# Substitutions in a minibinder against an ABM domain-containing protein

The target is an ABM domain-containing protein.

Target sequence: METFVITLSAKPGAEDKVADFYVSQQAEYDNADGFISRQLLKAKTGTMLEAVKQRYTAEELAKHPEQGHSHDEPATHFIIIEQWESVDKRMEFSQSRDKGPERELFPNLMPDHTHEFYTDITP

Starting binder: SPHERKKEELKRLMRRAVRARSQDALLEIQSKVTNEEVSALMSALAEVGAELRRQGDEEGASMIGRAASLAFHLNFIQ

Predicted structure:
């Protein structure tokens, strides 16, 4: 069993379109040879900051300032976690698909992303 | 050839986007290629990236590198 993880971010205001796109792909995955499972995770943006603010004073937080970023609407991060029978099966799935729909998503994405296979090192 | 013409068209658009320092313009260019044009897109990104590195424009080369990485991911991985 092989774990494949994709991370990416939607531009501000595009989070629903990006989420809907990845949800719509589920039927392709469900019918793919070698597919086991998929989890689509959308960041609850701001949840950690709010939790920290409830536990620490503004004076305490000022001692450890965050690197500034715009107070405009933030990008929304997504993590997609897939389980496959093999690396080969995942790559065969990728190669068999029409990528036109993914290209249409480009204007809605931040440029940063990651993708890789992972080994579970939990004892 | 149609491949060479498309590649050169894409390179011109990419150079314009880089001069403007607009990552969004680079992503928009990529969103409009067809399946048949993906090879020309990847070649154009590689060649413009190399041009910018030779010119010492490291910021521009980085912009192209990020665009190339995303194009590879979406066209070949997903």

All structures and binding outcomes here are computed predictions, not laboratory measurements.

## S31->G and H73->F

In the starting binder, S31 rests against target P107, while H73 contacts target I6, H113 and H115, hydrogen bonding to the last. With S31->G and H73->F in place, predicted binding rises sharply.

F73 keeps the same neighbours without the hydrogen bond, and G31 only grazes the target. Binder L27, L70 and A71 gain packing. Phenylalanine may suit this partly nonpolar site, and glycine may allow a closer approach, but their effects cannot be separated. This mutant becomes the template, the design on which further substitutions are made.

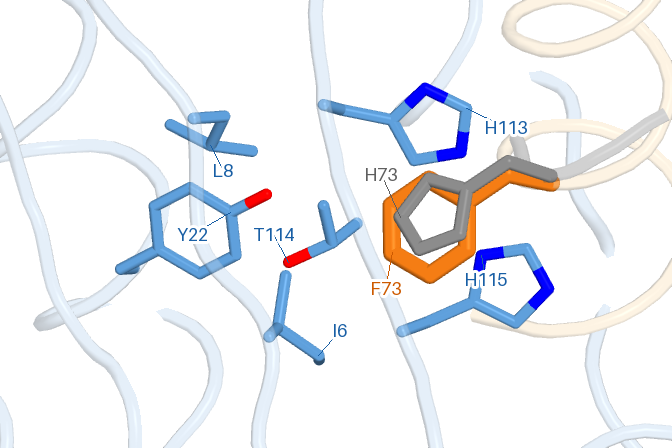
H73->F beside target I6, H113 and H115, with the old side chain gray, the new one orange and target residues blue. Here and below, any dashes link polar atoms that lie close in one sampled model; a bond that most other predictions lack is treated as absent in the text.

## Q30->L, R66->I and F73->M

Binder Q30 touches target F106, R66 meets target P111 and forms a salt bridge with D112, and F73 lies against target I6, H113 and H115. The prediction flags this mutant for a possible large affinity loss.

No reliable bound arrangement emerges. Losing the salt bridge or the aromatic ring could be responsible. The template stays.

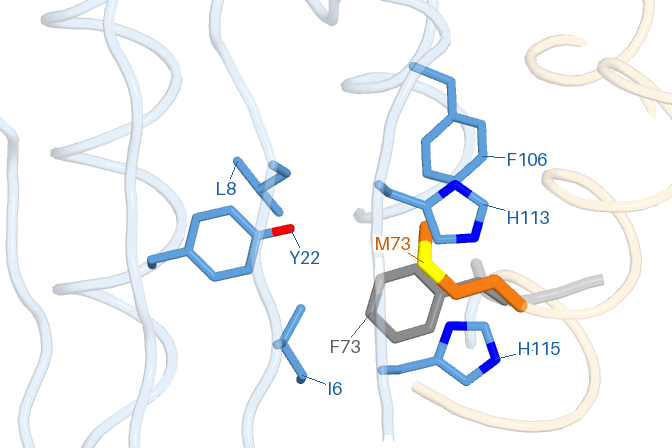
F73->M near target I6, H113 and H115.

## D24->Y, N35->K and F76->E

Binder D24 pairs with target K11, N35 hydrogen bonds to target D98 and R103, and F76 has a backbone hydrogen bond with target S94. With these substitutions, modelled binding weakens greatly.

The binder cannot be placed with confidence. Tyrosine cannot keep the salt bridge, and the new charges may be poorly accommodated.

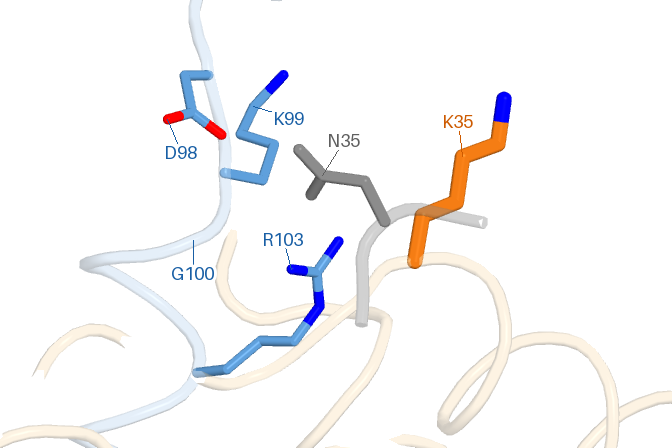
N35->K, laid onto the template's pose, near target D98, K99 and R103.

## R66->F and Q78->D

Binder R66 pairs with target D112, while the terminal Q78 contacts target Y22, R97 and E102. All told, the R66->F, Q78->D mutant is predicted to bind far more weakly.

Its position on the target is uncertain. Plausibly, it suffers from losing a salt bridge while bringing extra negative charge near target E102.

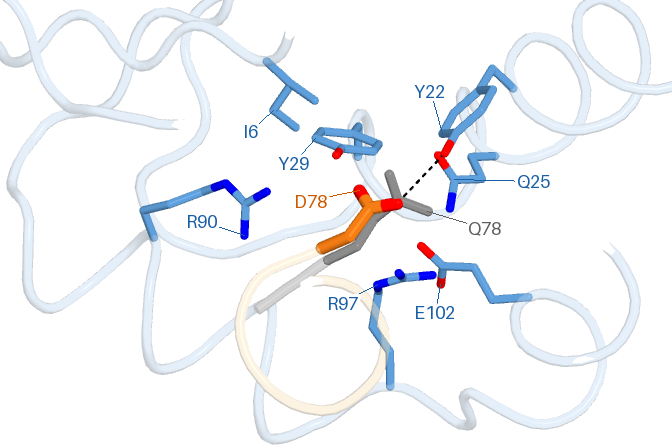
Q78->D among target Y22, R97 and E102.

## Q30->L, A71->L and F73->H

Binder Q30 and A71 both touch target F106, and F73 sits by target I6, H113 and H115. With both leucines and the original histidine in place, computed binding falls steeply.

No dependable complex results. L71 may crowd target F106, and H73 may give up whatever phenylalanine contributes.

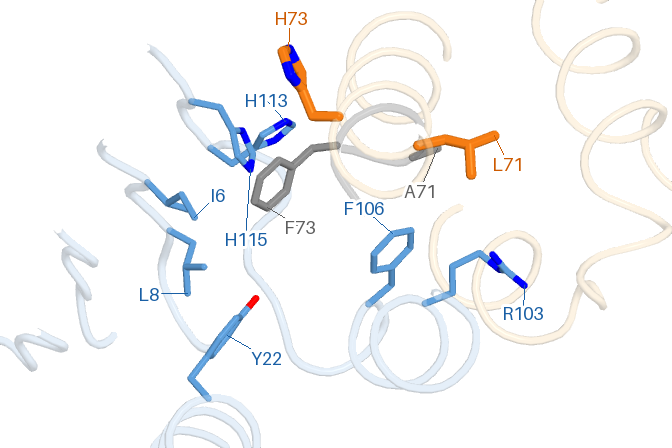
F73->H and A71->L near target I6, F106 and H113.

## L27->D and N75->S

Binder L27 lies against target F106 and P111, and N75 hydrogen bonds to target R103. The prediction flags L27->D with N75->S for a possible affinity loss.

D27 forms a salt bridge with target K11, while S75 only brushes target K99 and R103. The new charge pair apparently fails to repay the lost packing and hydrogen bond.

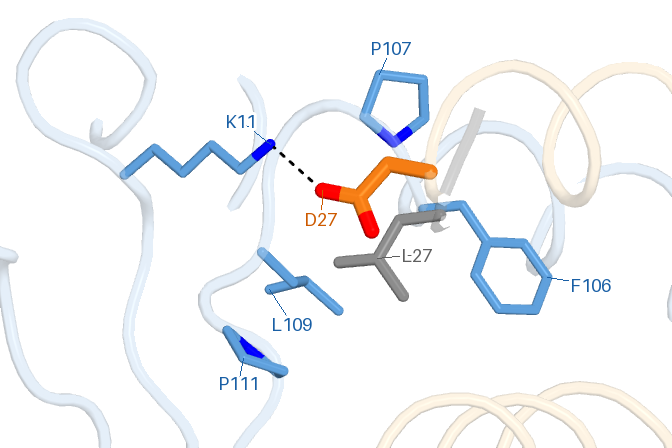
L27->D beside target K11, F106 and P111.

## G31->T, T34->E and R66->M

Binder G31 and T34 skim target R103, while R66 engages target P111 and D112. With these substitutions, predicted binding weakens.

T31 reaches target P107, E34 remains peripheral, and M66 keeps target P111 without the salt bridge. Binder L27 loses its packing against target F106 and P111, suggesting that threonine may hold the binder's second helix away.

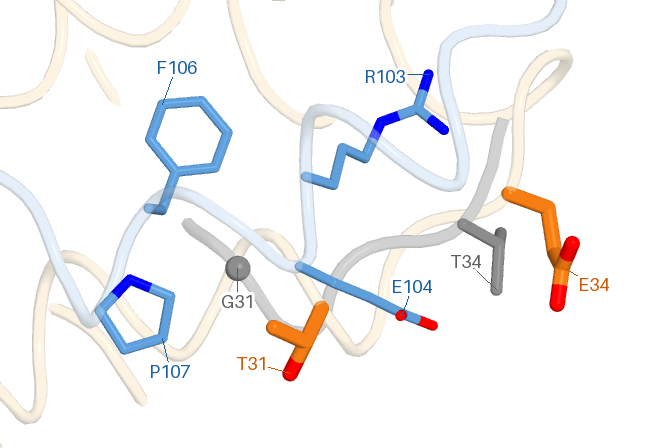
G31->T and T34->E near target R103, F106 and P107.

## L27->H, F73->Y and Q78->N

Binder L27 touches target F106 and P111, F73 touches target I6, H113 and H115, and Q78 meets target Y22, R97 and E102. All told, this mutant is expected to bind more weakly.

Yet H27 hydrogen bonds to the target backbone at F106 and L109, Y73 adds target L8 and a hydrogen bond to Y22, and N78 keeps glutamine's partners. These contacts do not explain the loss, though burying polar groups can be costly.

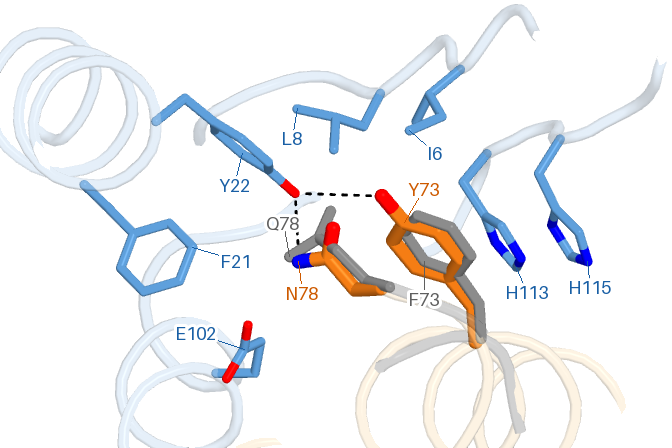
Q78->N and F73->Y among target L8, Y22 and E102.

## L27->K, Q30->F and G31->A

Binder L27 and Q30 rest on target F106, which G31 scarcely reaches, and L27 also meets target P111. With these substitutions in place, modelled binding falls.

K27 contacts target F106 and P107 and bonds to the backbone of L109. F30 keeps target F106, and A31 meets target P107. Binder Q23 and A71 lose their packing, so the added bulk may shift how the helices sit.

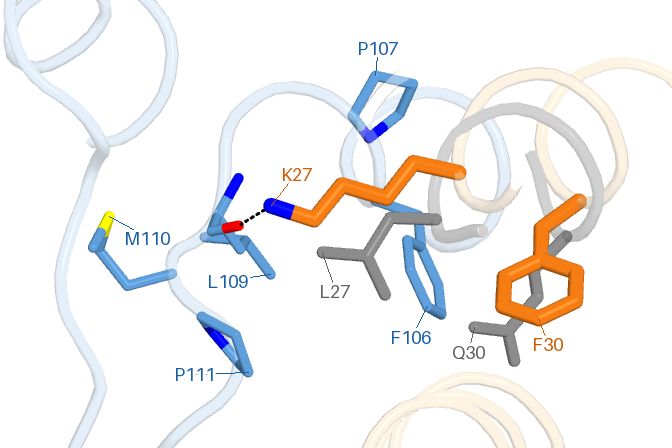
L27->K and Q30->F beside target F106, P107 and L109.

## F73->K and Q78->N

Binder F73 nestles against target I6, H113 and H115, while Q78 hydrogen bonds to target Y22 and R97. The computed result flags F73->K with Q78->N for a possible large affinity loss.

No trustworthy binding mode appears. Lysine is the likelier cause, since it would bury a charge and N78 retains its contacts in an earlier mutant.

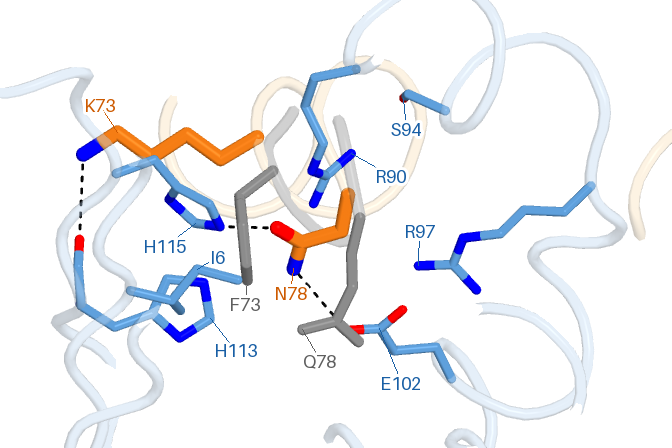
Q78->N and F73->K near target I6, R97 and H115.

## Q30->L, N75->D and Q78->N

Binder Q30 touches target F106, N75 hydrogen bonds to target R103, and Q78 contacts target Y22, R97 and E102. With these substitutions, predicted binding improves.

L30 keeps target F106 and adds a backbone hydrogen bond with target R103, which also forms a salt bridge with D75. N78 gains a hydrogen bond to target E102. Charge pairing and a more nonpolar partner for the target's ring may both help, though no substitution is isolated. This mutant becomes the template.

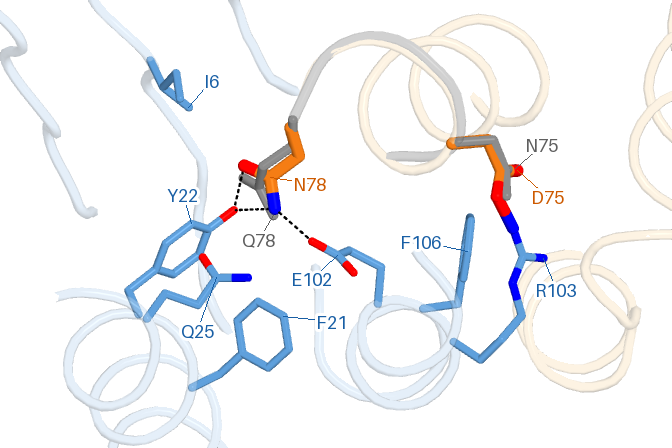
Q78->N and N75->D beside target Y22, E102 and R103.

## R66->Y, L74->V and N78->F

Binder R66 touches target P111, L74 lies against target E102, L105 and F106, and N78 bonds to target Y22, R97 and E102. All told, this mutant is computed to bind much more weakly.

Its placement is unresolved. Valine probably lacks leucine's reach, and phenylalanine cannot supply the amide's hydrogen bonds.

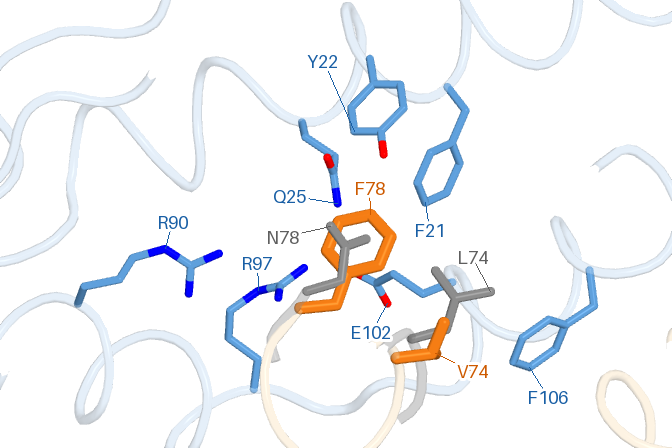
N78->F and L74->V among target Y22, E102 and F106.

## A71->N, F73->M and N78->Y

Binder A71 abuts target F106, F73 contacts target I6, H113 and H115, and N78 bonds to target Y22, R97 and E102. With these substitutions in place, expected binding falls sharply.

There is no reliable complex to inspect. A polar group at 71, a missing ring at 73 or excess bulk at 78 could each contribute.

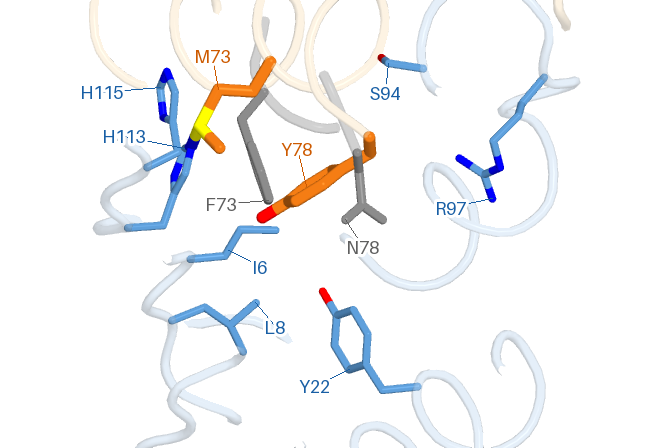
N78->Y and F73->M near target Y22, R97 and H113.

## A71->V and F73->Y

Binder A71 faces target F106, and F73 lies beside target I6, H113 and H115. The prediction flags A71->V with F73->Y for a possible large affinity loss.

The binder finds no convincing position. An earlier Y73 mutant still has a defined interface, so suspicion falls on valine, which is bulkier than alanine and less suited to helices, or on the combination.

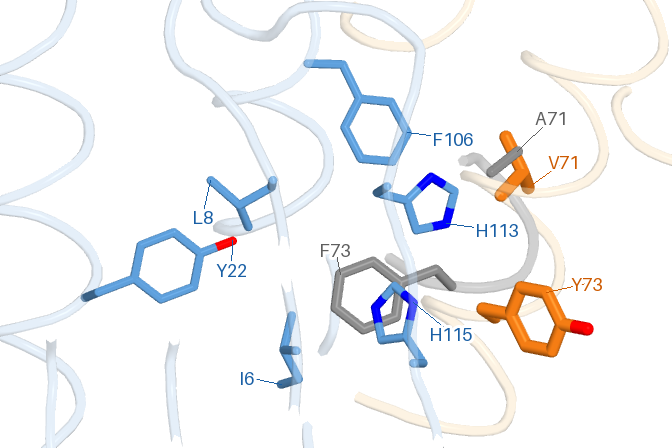
F73->Y and A71->V beside target Y22, F106 and H113.

## S69->G, L70->I and F73->Y

Binder S69 grazes target H113, L70 spans target F106 and H113, and F73 meets target I6, H113 and H115. With these substitutions, modelled binding weakens greatly.

The bound geometry is uncertain. Glycine and beta-branched isoleucine may unsettle the binder's fourth helix, and tyrosine may add a burial cost.

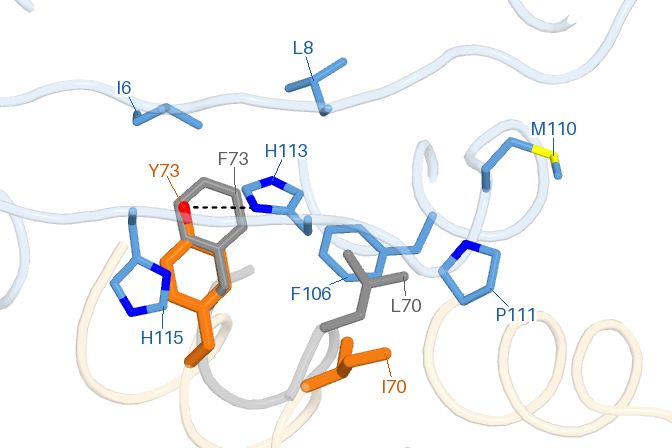
F73->Y and L70->I near target I6, F106 and H113.

## H3->R, Q23->M and N35->T

Binder H3 has no lasting target contact, Q23 touches target P111, and N35 hydrogen bonds to target D98. All told, this mutant is predicted to bind more strongly.

R3 stays out of steady contact, M23 keeps target P111, and T35 only skims target D98 and G100. Binder L74 gains target L109, while L27 loses target P111. Methionine may suit the proline's nonpolar ring, but the contacts offer no clear explanation. This mutant becomes the template.

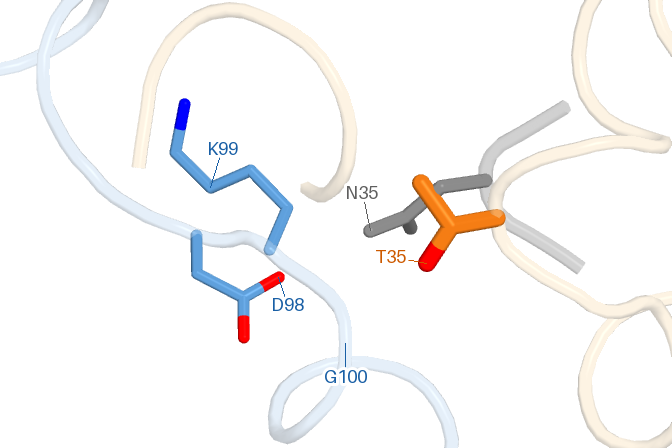
N35->T beside target D98, K99 and G100.

## E28->D and L74->I

Binder E28 brushes target P107, while L74 contacts target E102, L105, F106 and L109. With E28->D and L74->I in place, computed binding falls.

D28 makes no stable contact, I74 loses target L109, and binder N78 loses its hydrogen bond to target E102. Despite new contacts from binder V33 and F73, isoleucine's shape seems to fit this patch less well.

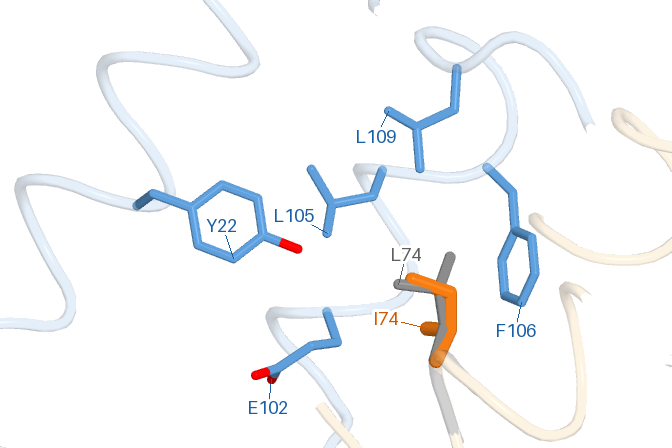
L74->I among target L105, F106 and L109.

## G31->A, F76->L and N78->Q

Binder G31 lightly touches target R103 and F106, F76 grazes target S94 and K99, and N78 bonds to target Y22, R97 and E102. With these substitutions, predicted binding weakens greatly.

A31 makes only glancing contacts, and L76 gains a backbone hydrogen bond with target S94. Target E102 loses its hydrogen bond from position 78 and its packing against binder L74. The longer amide may fit poorly, though these modest changes hardly explain so large a drop.

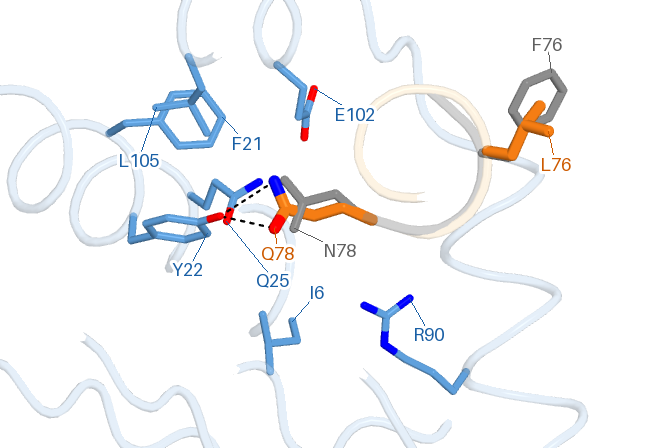
N78->Q and F76->L near target Y22, R90 and E102.

## The best design and what the target wants

The best design by prediction carries H3->R, Q23->M, Q30->L, S31->G, N35->T, H73->F, N75->D and Q78->N. Its interface is confidently modelled, and it is expected to bind far better than the starting binder.

Final sequence: SPRERKKEELKRLMRRAVRARSMDALLEILGKVTTEEVSALMSALAEVGAELRRQGDEEGASMIGRAASLAFFLDFIN

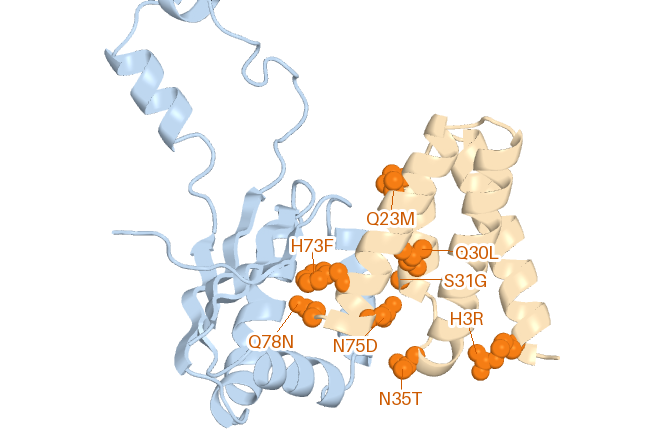
The final complex, with the target pale blue, the binder pale orange and side chains that differ from the start as orange spheres.

The predictions favor a nonpolar core on the binder's fourth helix: F73 against target I6, H113 and H115, L74 against target L105, F106 and L109, and L70 with a small A71 against target F106. On the second helix, they favor L30 beside that same ring, M23 on target P111, and glycine at 31.

Around this core, they favor salt bridges from binder D24, R66 and D75 to target K11, D112 and R103, respectively. At the binder's end, I77 makes backbone hydrogen bonds with target R90 and S94, and the short amide of N78 suits target Y22 and E102.

Mutants fare worse in the predictions when they enlarge binder position 31 or 71, put beta-branched residues at 70 or 74, replace L27, R66 or F73, or place an acid or aromatic ring at 78. Because every mutant combines substitutions, each single-position preference remains an inference.